# Side-chain edits in a minibinder against Cytoplasmic protein

The target is a protein designated Cytoplasmic protein, or possibly one domain of it.

Target sequence: MKKTEQILVRVKGHGDSKQRAFAVALSQVQKEVLKNTNTIMLRIEPIDIQVVSAIEQITTECFLFIFLPRKKTFYEITLDVSVNVIFIDLNDIKFTSK

Starting binder sequence: SREEWRFFLNVAEKVIEIFNNVSDRRERERLFEELLREARRELRRQGFSERASRSIIMKVQFFFSVLQEDADRAQAAANQ

The two are predicted to dock like this:
Amino acid sequence: MKKTEQILVRVKGHGDSKQRAFAVALSQVQKEVLKNTNTIMLRIEPIDIQVVSAIEQITTECFLFIFLPRKKTFYEITLDVSVNVIFIDLNDIKFTSK
Amino acid sequence: SREEWRFFLNVAEKVIEIFNNVSDRRERERLFEELLREARRELRRQGFSERASRSIIMKVQFFFSVLQEDADRAQAAANQ
């Protein structure tokens, strides 16, 4: 009944810090693995992570009535994440009709 | 879903703090288990559903696993 599958997913995250962008990207792994509504996910175990791209973007903002340049930093990261997924497939459960 | 996102990020930042401040693997695990207990209490207090709570906790556990595995690799390299 319990099944294990190795899955590779590509996920993306963004944020105002490198750590936040990384955490956001990893939080998407669960969503990318859970594509079938007839499964119950028990555990996701990391195997490997590869950085596909990592972008740092700095922009300057100015206000209309006063000229006060401000720098904003934006991070975007794309990861290829290999995981082991442990799950139960509900289609394997036979329900009795009454 | 924005409240679930915000909650996750708050906990994820605390996980990062554990790794920034604690080098001992066993102590990191102990602190993480305390963090999980606190997170579960707070999810109940804020009224998150069982489904939402389980999803958030699973994401936090996965995030910790990634950081712990990275720390294990770094330790193994240092011991060579």

Every structure and outcome below reflects a model's prediction of the interface, not a laboratory measurement.

## 1. K59→A

Once K59→A is introduced, the binder is predicted to bind more weakly than the starting design. K59, in binder helix 3, lies against target Q30, whereas the alanine variant cannot be placed reliably on the target. The long aliphatic stem of lysine probably supplies packing that a methyl group cannot. K59 stays.

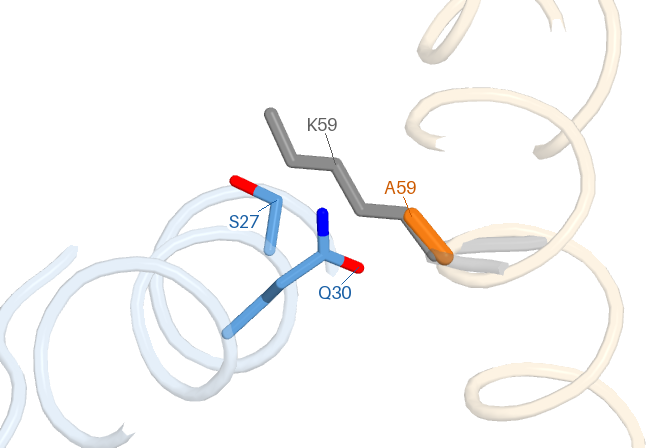
K59→A laid onto the earlier design's pose, with the old side chain in gray, the new one in orange and target S27 and Q30 in blue. The close-ups each come from a single predicted structure, whose polar contacts are dashed; the description keeps to bonds found in a majority of the models.

## 2. F63→Y

The computed binding outcome for F63→Y, compared with the starting design, is a loss. F63, in binder helix 3, meets the nonpolar target residues F22, A23 and L26. With tyrosine the binding geometry becomes uncertain, perhaps because the added hydroxyl would be buried without a hydrogen-bond partner. The edit is dropped.

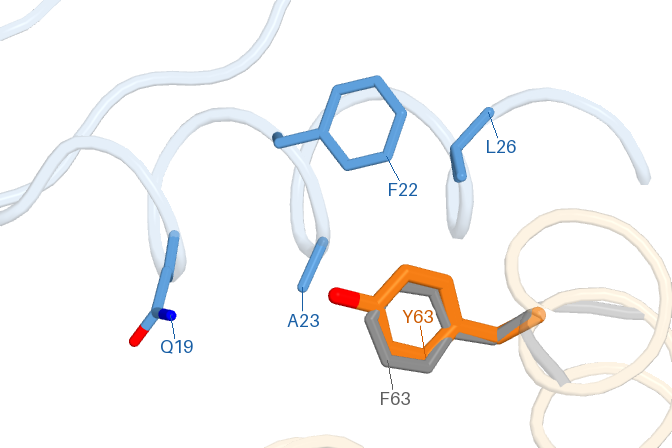
F63→Y laid onto the earlier design's pose, beside target Q19, F22, A23 and L26.

## 3. M58→Y

Per the model, binding after M58→Y moves downward from the starting design. M58, also in binder helix 3, rests against target Q30, M41, L42 and I44, and the variant yields no dependable complex. Flexible methionine may follow this surface in a way that a rigid ring cannot. M58 is retained.

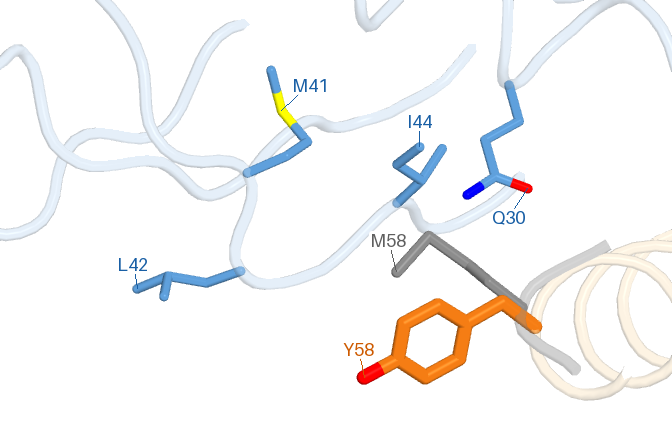
M58→Y with target Q30, M41, L42 and I44.

## 4. E69→L

The E69→L variant is predicted to be a better binder than the starting design. In binder helix 3, glutamate only grazes P46 and I47 on a target strand, while leucine settles against P46. Trading a carboxylate, which is costly to remove from water, for a hydrocarbon plausibly suits the nonpolar proline ring. This variant becomes the best design so far.

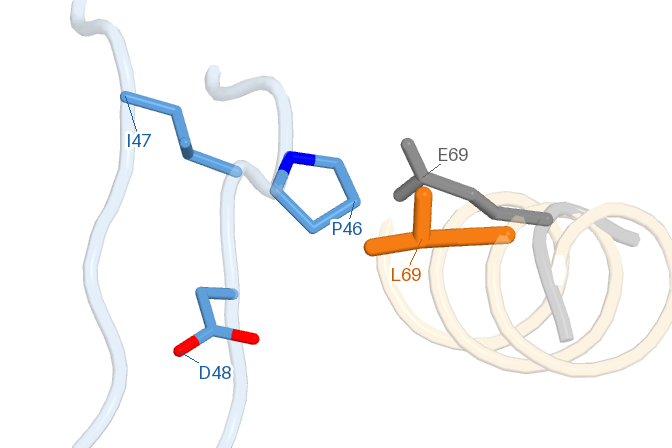
E69→L with target P46, I47 and D48.

## 5. S55→L

In the S55→L variant, modelled recognition of the target is about level with the best design so far. S55, in binder helix 3, hydrogen-bonds to target Q30, and leucine does so through its backbone, which suggests that the serine hydroxyl is dispensable. Elsewhere, binder L9 loses contact with target R20. The edit is not carried forward.

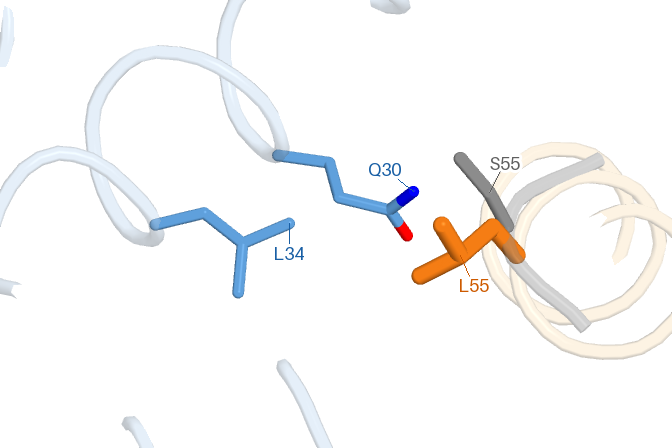
S55→L with target Q30 and L34.

## 6. V66→L

Introducing V66→L into the best design so far sharply lowers its predicted affinity. V66, in binder helix 3, nestles between F22 and L26 of the target helix and P46 and I49 of the target strand. Leucine is also hydrophobic but reaches farther, and the model no longer settles on a bound arrangement. Crowding is a likely cause, and V66 stays.

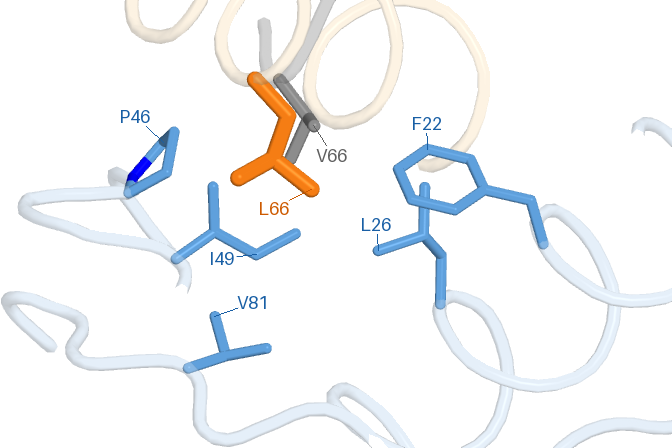
V66→L with target F22, L26, P46, I49 and V81.

## 7. K14→G

Once K14→G is introduced, predicted binding is neither tighter nor weaker than in the best design so far. Neither residue makes lasting contact with the target from this position in binder helix 1. Glycine generally destabilizes helices, but no such cost is evident in this outcome. K14 is kept.

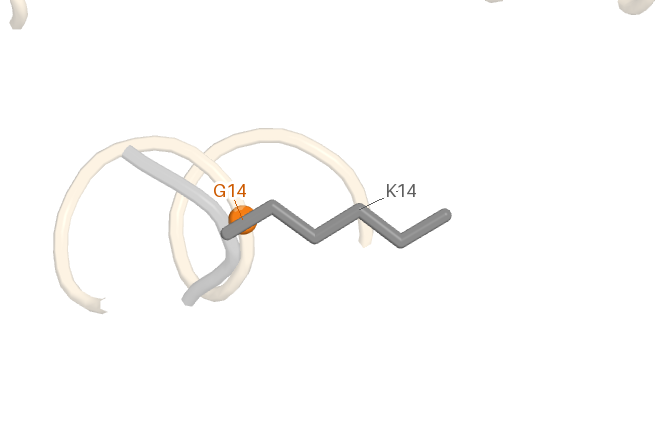
K14→G, with no target residue close enough to be drawn.

## 8. F62→W

The computed outcome for F62→W, against the best design so far, is a large loss of binding. F62, in binder helix 3, occupies a hydrophobic patch formed by target L26, V29, I44, P46 and V83. The tryptophan variant has no well-defined placement, suggesting that the fused rings are too bulky for this space. The edit is discarded.

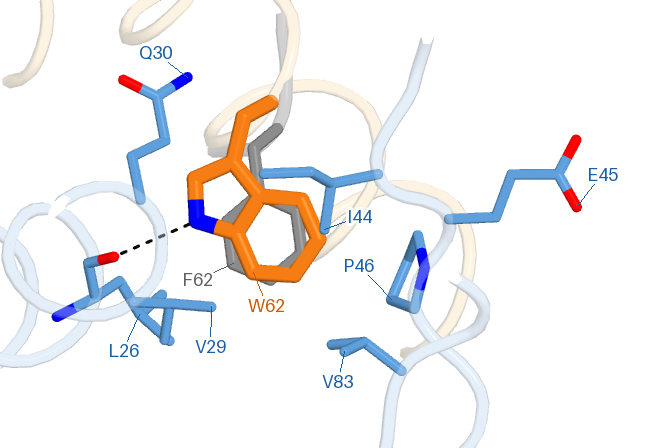
F62→W with target L26, V29, I44, P46, V83 and their neighbours.

## 9. F62→I

Per the model, binding after F62→I falls below that of the best design so far. Of the target patch that phenylalanine covers, isoleucine retains only I44. Binder M58 also gains contact with target I44, and binder L69 shifts from target P46 to D48. Isoleucine seems to underfill a site that tryptophan overfills, so F62 remains.

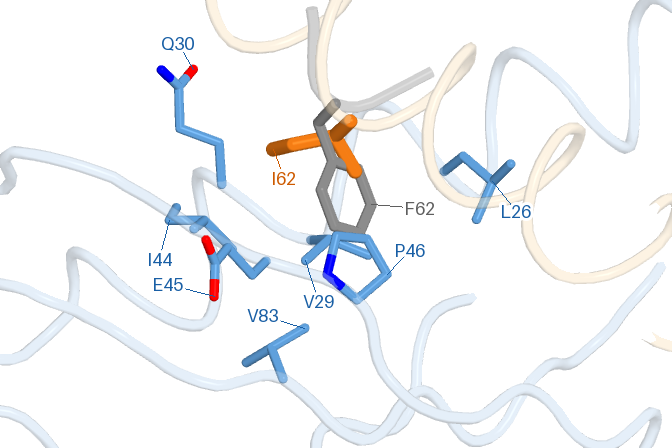
F62→I with target L26, V29, I44, P46, V83 and their neighbours.

## 10. V66→I

The V66→I variant is predicted to be a far worse binder than the best design so far. Valine's contacts with target F22, L26, P46 and I49 give way to an uncertain binding mode. Isoleucine preserves valine's β-branching and adds just one carbon, so this result, together with that for leucine, points to a strict size limit. V66 is retained.

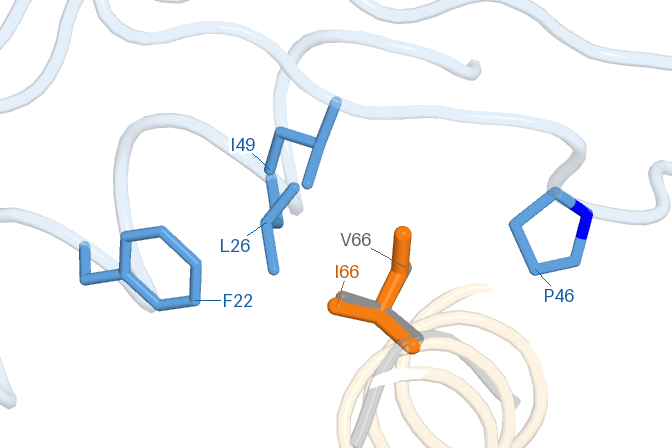
V66→I with target F22, L26, P46 and I49.

## 11. F8→Y

In the F8→Y variant, modelled recognition of the target is far better than in the best design so far. F8, in binder helix 1, lies against A23 and S27 of the target helix. Tyrosine preserves this packing and adds a hydrogen bond to the A23 backbone, while binder L9 gains contact with target V24. The hydroxyl probably helps because it finds a partner, which it may lack at binder position 63. The edit is carried forward alongside E69→L.

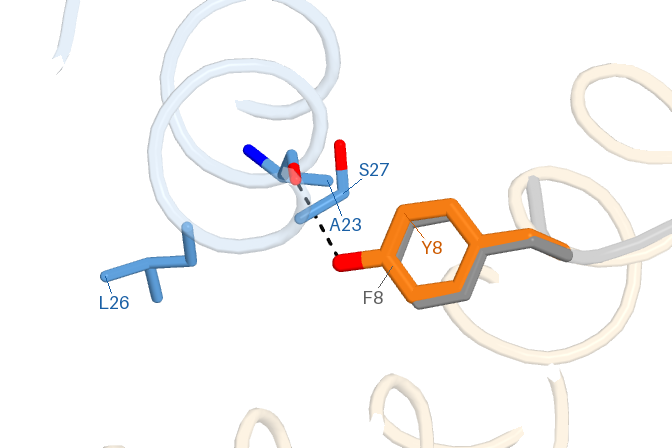
F8→Y with target A23, L26 and S27.

## 12. W5→M

Introducing W5→M into the best design so far raises its predicted affinity. W5, in binder helix 1, covers target V24, S27 and Q28, which methionine only brushes, and binder L9 gains contact with target A23. The contacts do not readily explain the gain, although removing a bulky ring may let the helix seat better. The edit joins F8→Y + E69→L.

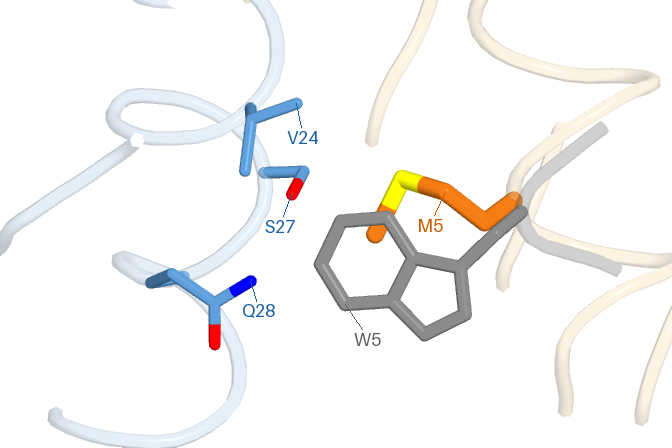
W5→M with target V24, S27 and Q28.

## 13. L69→F

The computed binding outcome for L69→F, relative to the best design so far, is essentially no change. Binder L69 now touches target P46 and I47, and phenylalanine extends this contact to D48. However, binder R73 loses its hydrogen bond to the target I47 backbone, and the two effects may cancel. L69 stays.

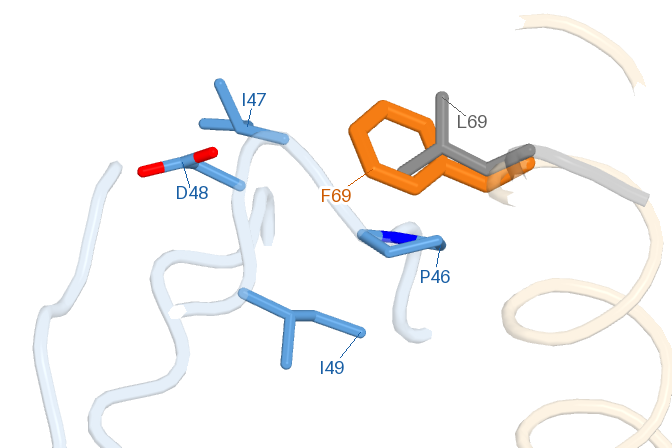
L69→F with target P46, I47, D48 and I49.

## 14. K14→G

Per the model, binding after K14→G moves neither up nor down from the best design so far, which now carries W5→M + F8→Y + E69→L. As before, neither lysine nor glycine engages the target persistently, consistent with a position outside the interface. The edit is not adopted.

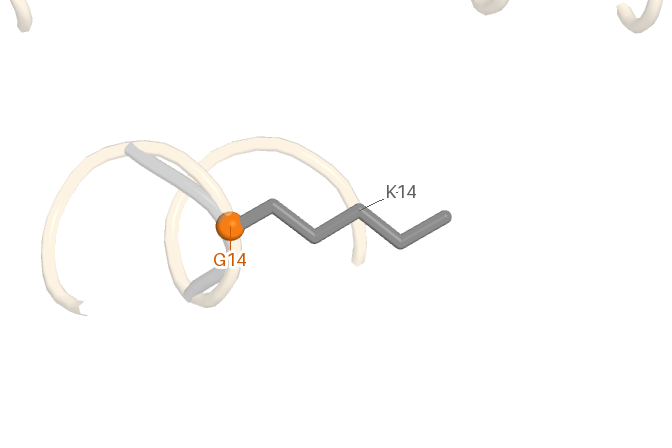
K14→G, with no target residue near enough to appear.

## 15. L9→D

The L9→D variant is predicted to be a worse binder than the best design so far. From binder helix 1, leucine spans target R20, A23 and V24, whereas aspartate makes only marginal contact with V24. A short, charged side chain appears ill suited to this largely hydrocarbon surface, and no salt bridge to R20 emerges to compensate. L9 is kept.

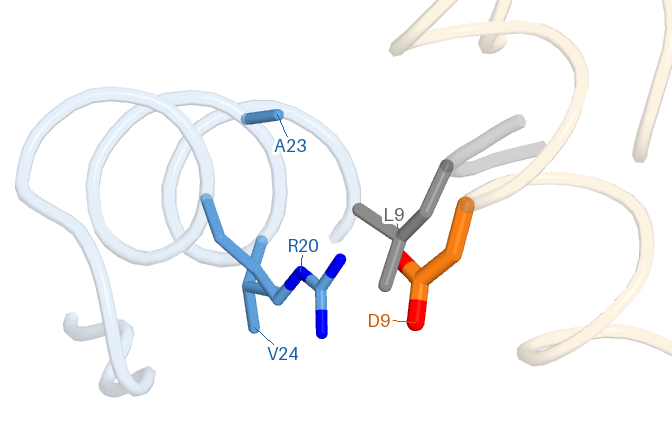
L9→D with target R20, A23 and V24.

## 16. Y8→Q

In the Y8→Q variant, modelled recognition of the target is much poorer than in the best design so far. Glutamine loses tyrosine's hydrogen bond to the target A23 backbone and scarcely reaches A23 and S27. A polar group alone thus seems insufficient: the ring probably both supplies packing and holds the hydroxyl in place. Y8 remains.

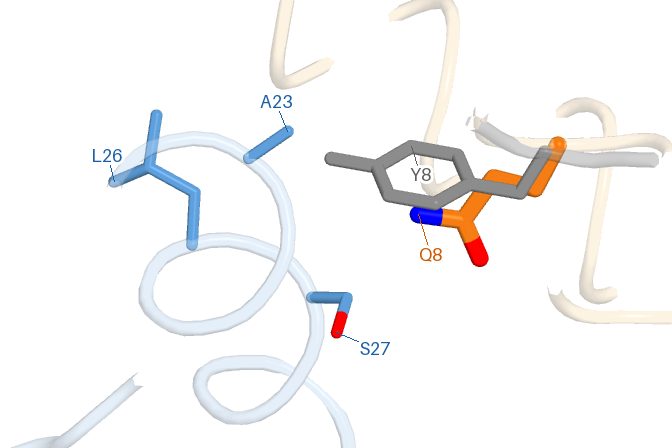
Y8→Q with target A23, L26 and S27.

## 17. I16→Y

Introducing I16→Y into the best design so far leaves its predicted affinity about the same. I16, in binder helix 1, leans on target Q19, and tyrosine keeps this contact while adding a hydrogen bond to the Q19 backbone. The backbone of binder M58 also gains a hydrogen bond to target Q30, but binder F63 parts from target F22, which may offset these additions. I16 is retained.

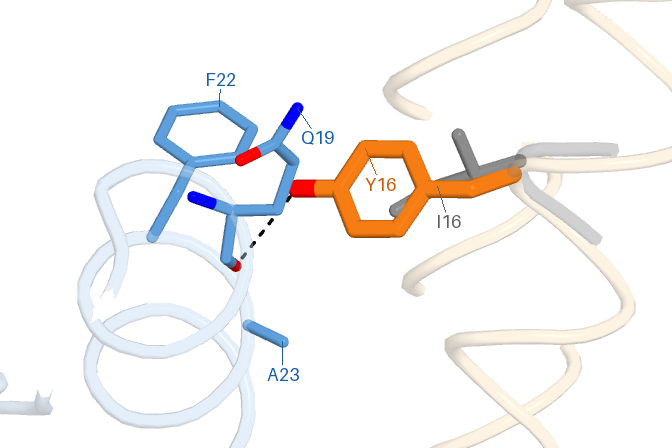
I16→Y with target Q19, F22 and A23.

## 18. K59→R

Once K59→R is introduced, the binder is expected to bind about as tightly as the best design so far. Both side chains lie along target S27 and Q30. Given the loss with alanine, the position seems to need a long side chain, although these variants do not separate length from positive charge. K59 stays.

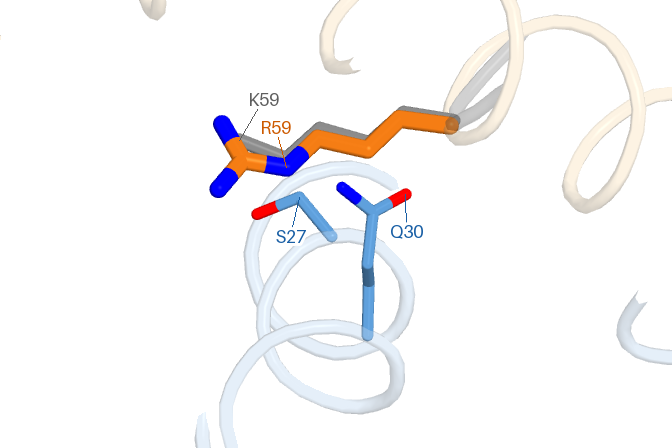
K59→R with target S27 and Q30.

## The best design and what the target favors

The best design overall is variant 12, which carries W5→M + F8→Y + E69→L. It is predicted to bind far better than the starting design, and its interface is modelled with confidence.

Final binder sequence: SREEMRFYLNVAEKVIEIFNNVSDRRERERLFEELLREARRELRRQGFSERASRSIIMKVQFFFSVLQLDADRAQAAANQ

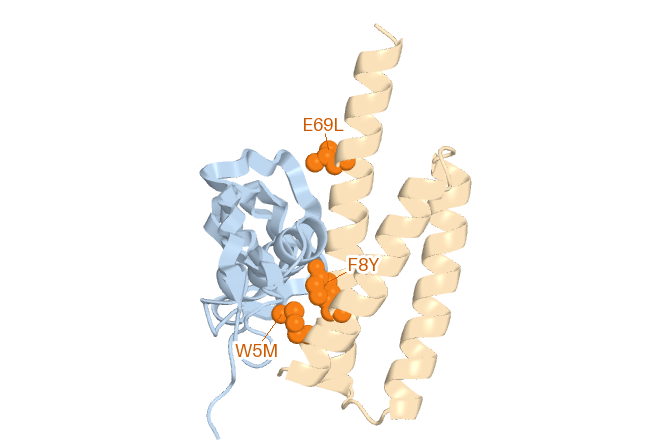
The final complex, with the target in pale blue, the binder in pale orange and the side chains that differ from the start as orange spheres.

The predictions favor a closely fitted hydrophobic face on binder helix 3, bridging the target's helix and strands. At its centre are F62, against target L26, V29, I44, P46 and V83; F63, against target F22, A23 and L26; and the small V66, against target F22, L26, P46 and I49. Around these, the favored binder residues are flexible methionine at 58, lysine or arginine at 59, and leucine or phenylalanine at 69, over target P46. Polar contacts flank this face: binder S55 bonds to target Q30, although leucine serves about as well, and binder R73, which is never varied, bonds to the target I47 backbone and forms a salt bridge with D48.

On binder helix 1, the predictions favor tyrosine at 8, combining ring packing with a hydrogen bond to the target A23 backbone, together with nonpolar leucine at 9 and methionine over tryptophan at 5. Binder positions 14 and 16 tolerate the edits tried, and extra contacts at 16 or 69 bring no clear benefit when others are lost. The predictions argue against enlarging V66, making F62 larger or smaller, placing tyrosine at 58 or 63, shortening K59, putting a carboxylate at 9 or 69, and giving up the ring of Y8.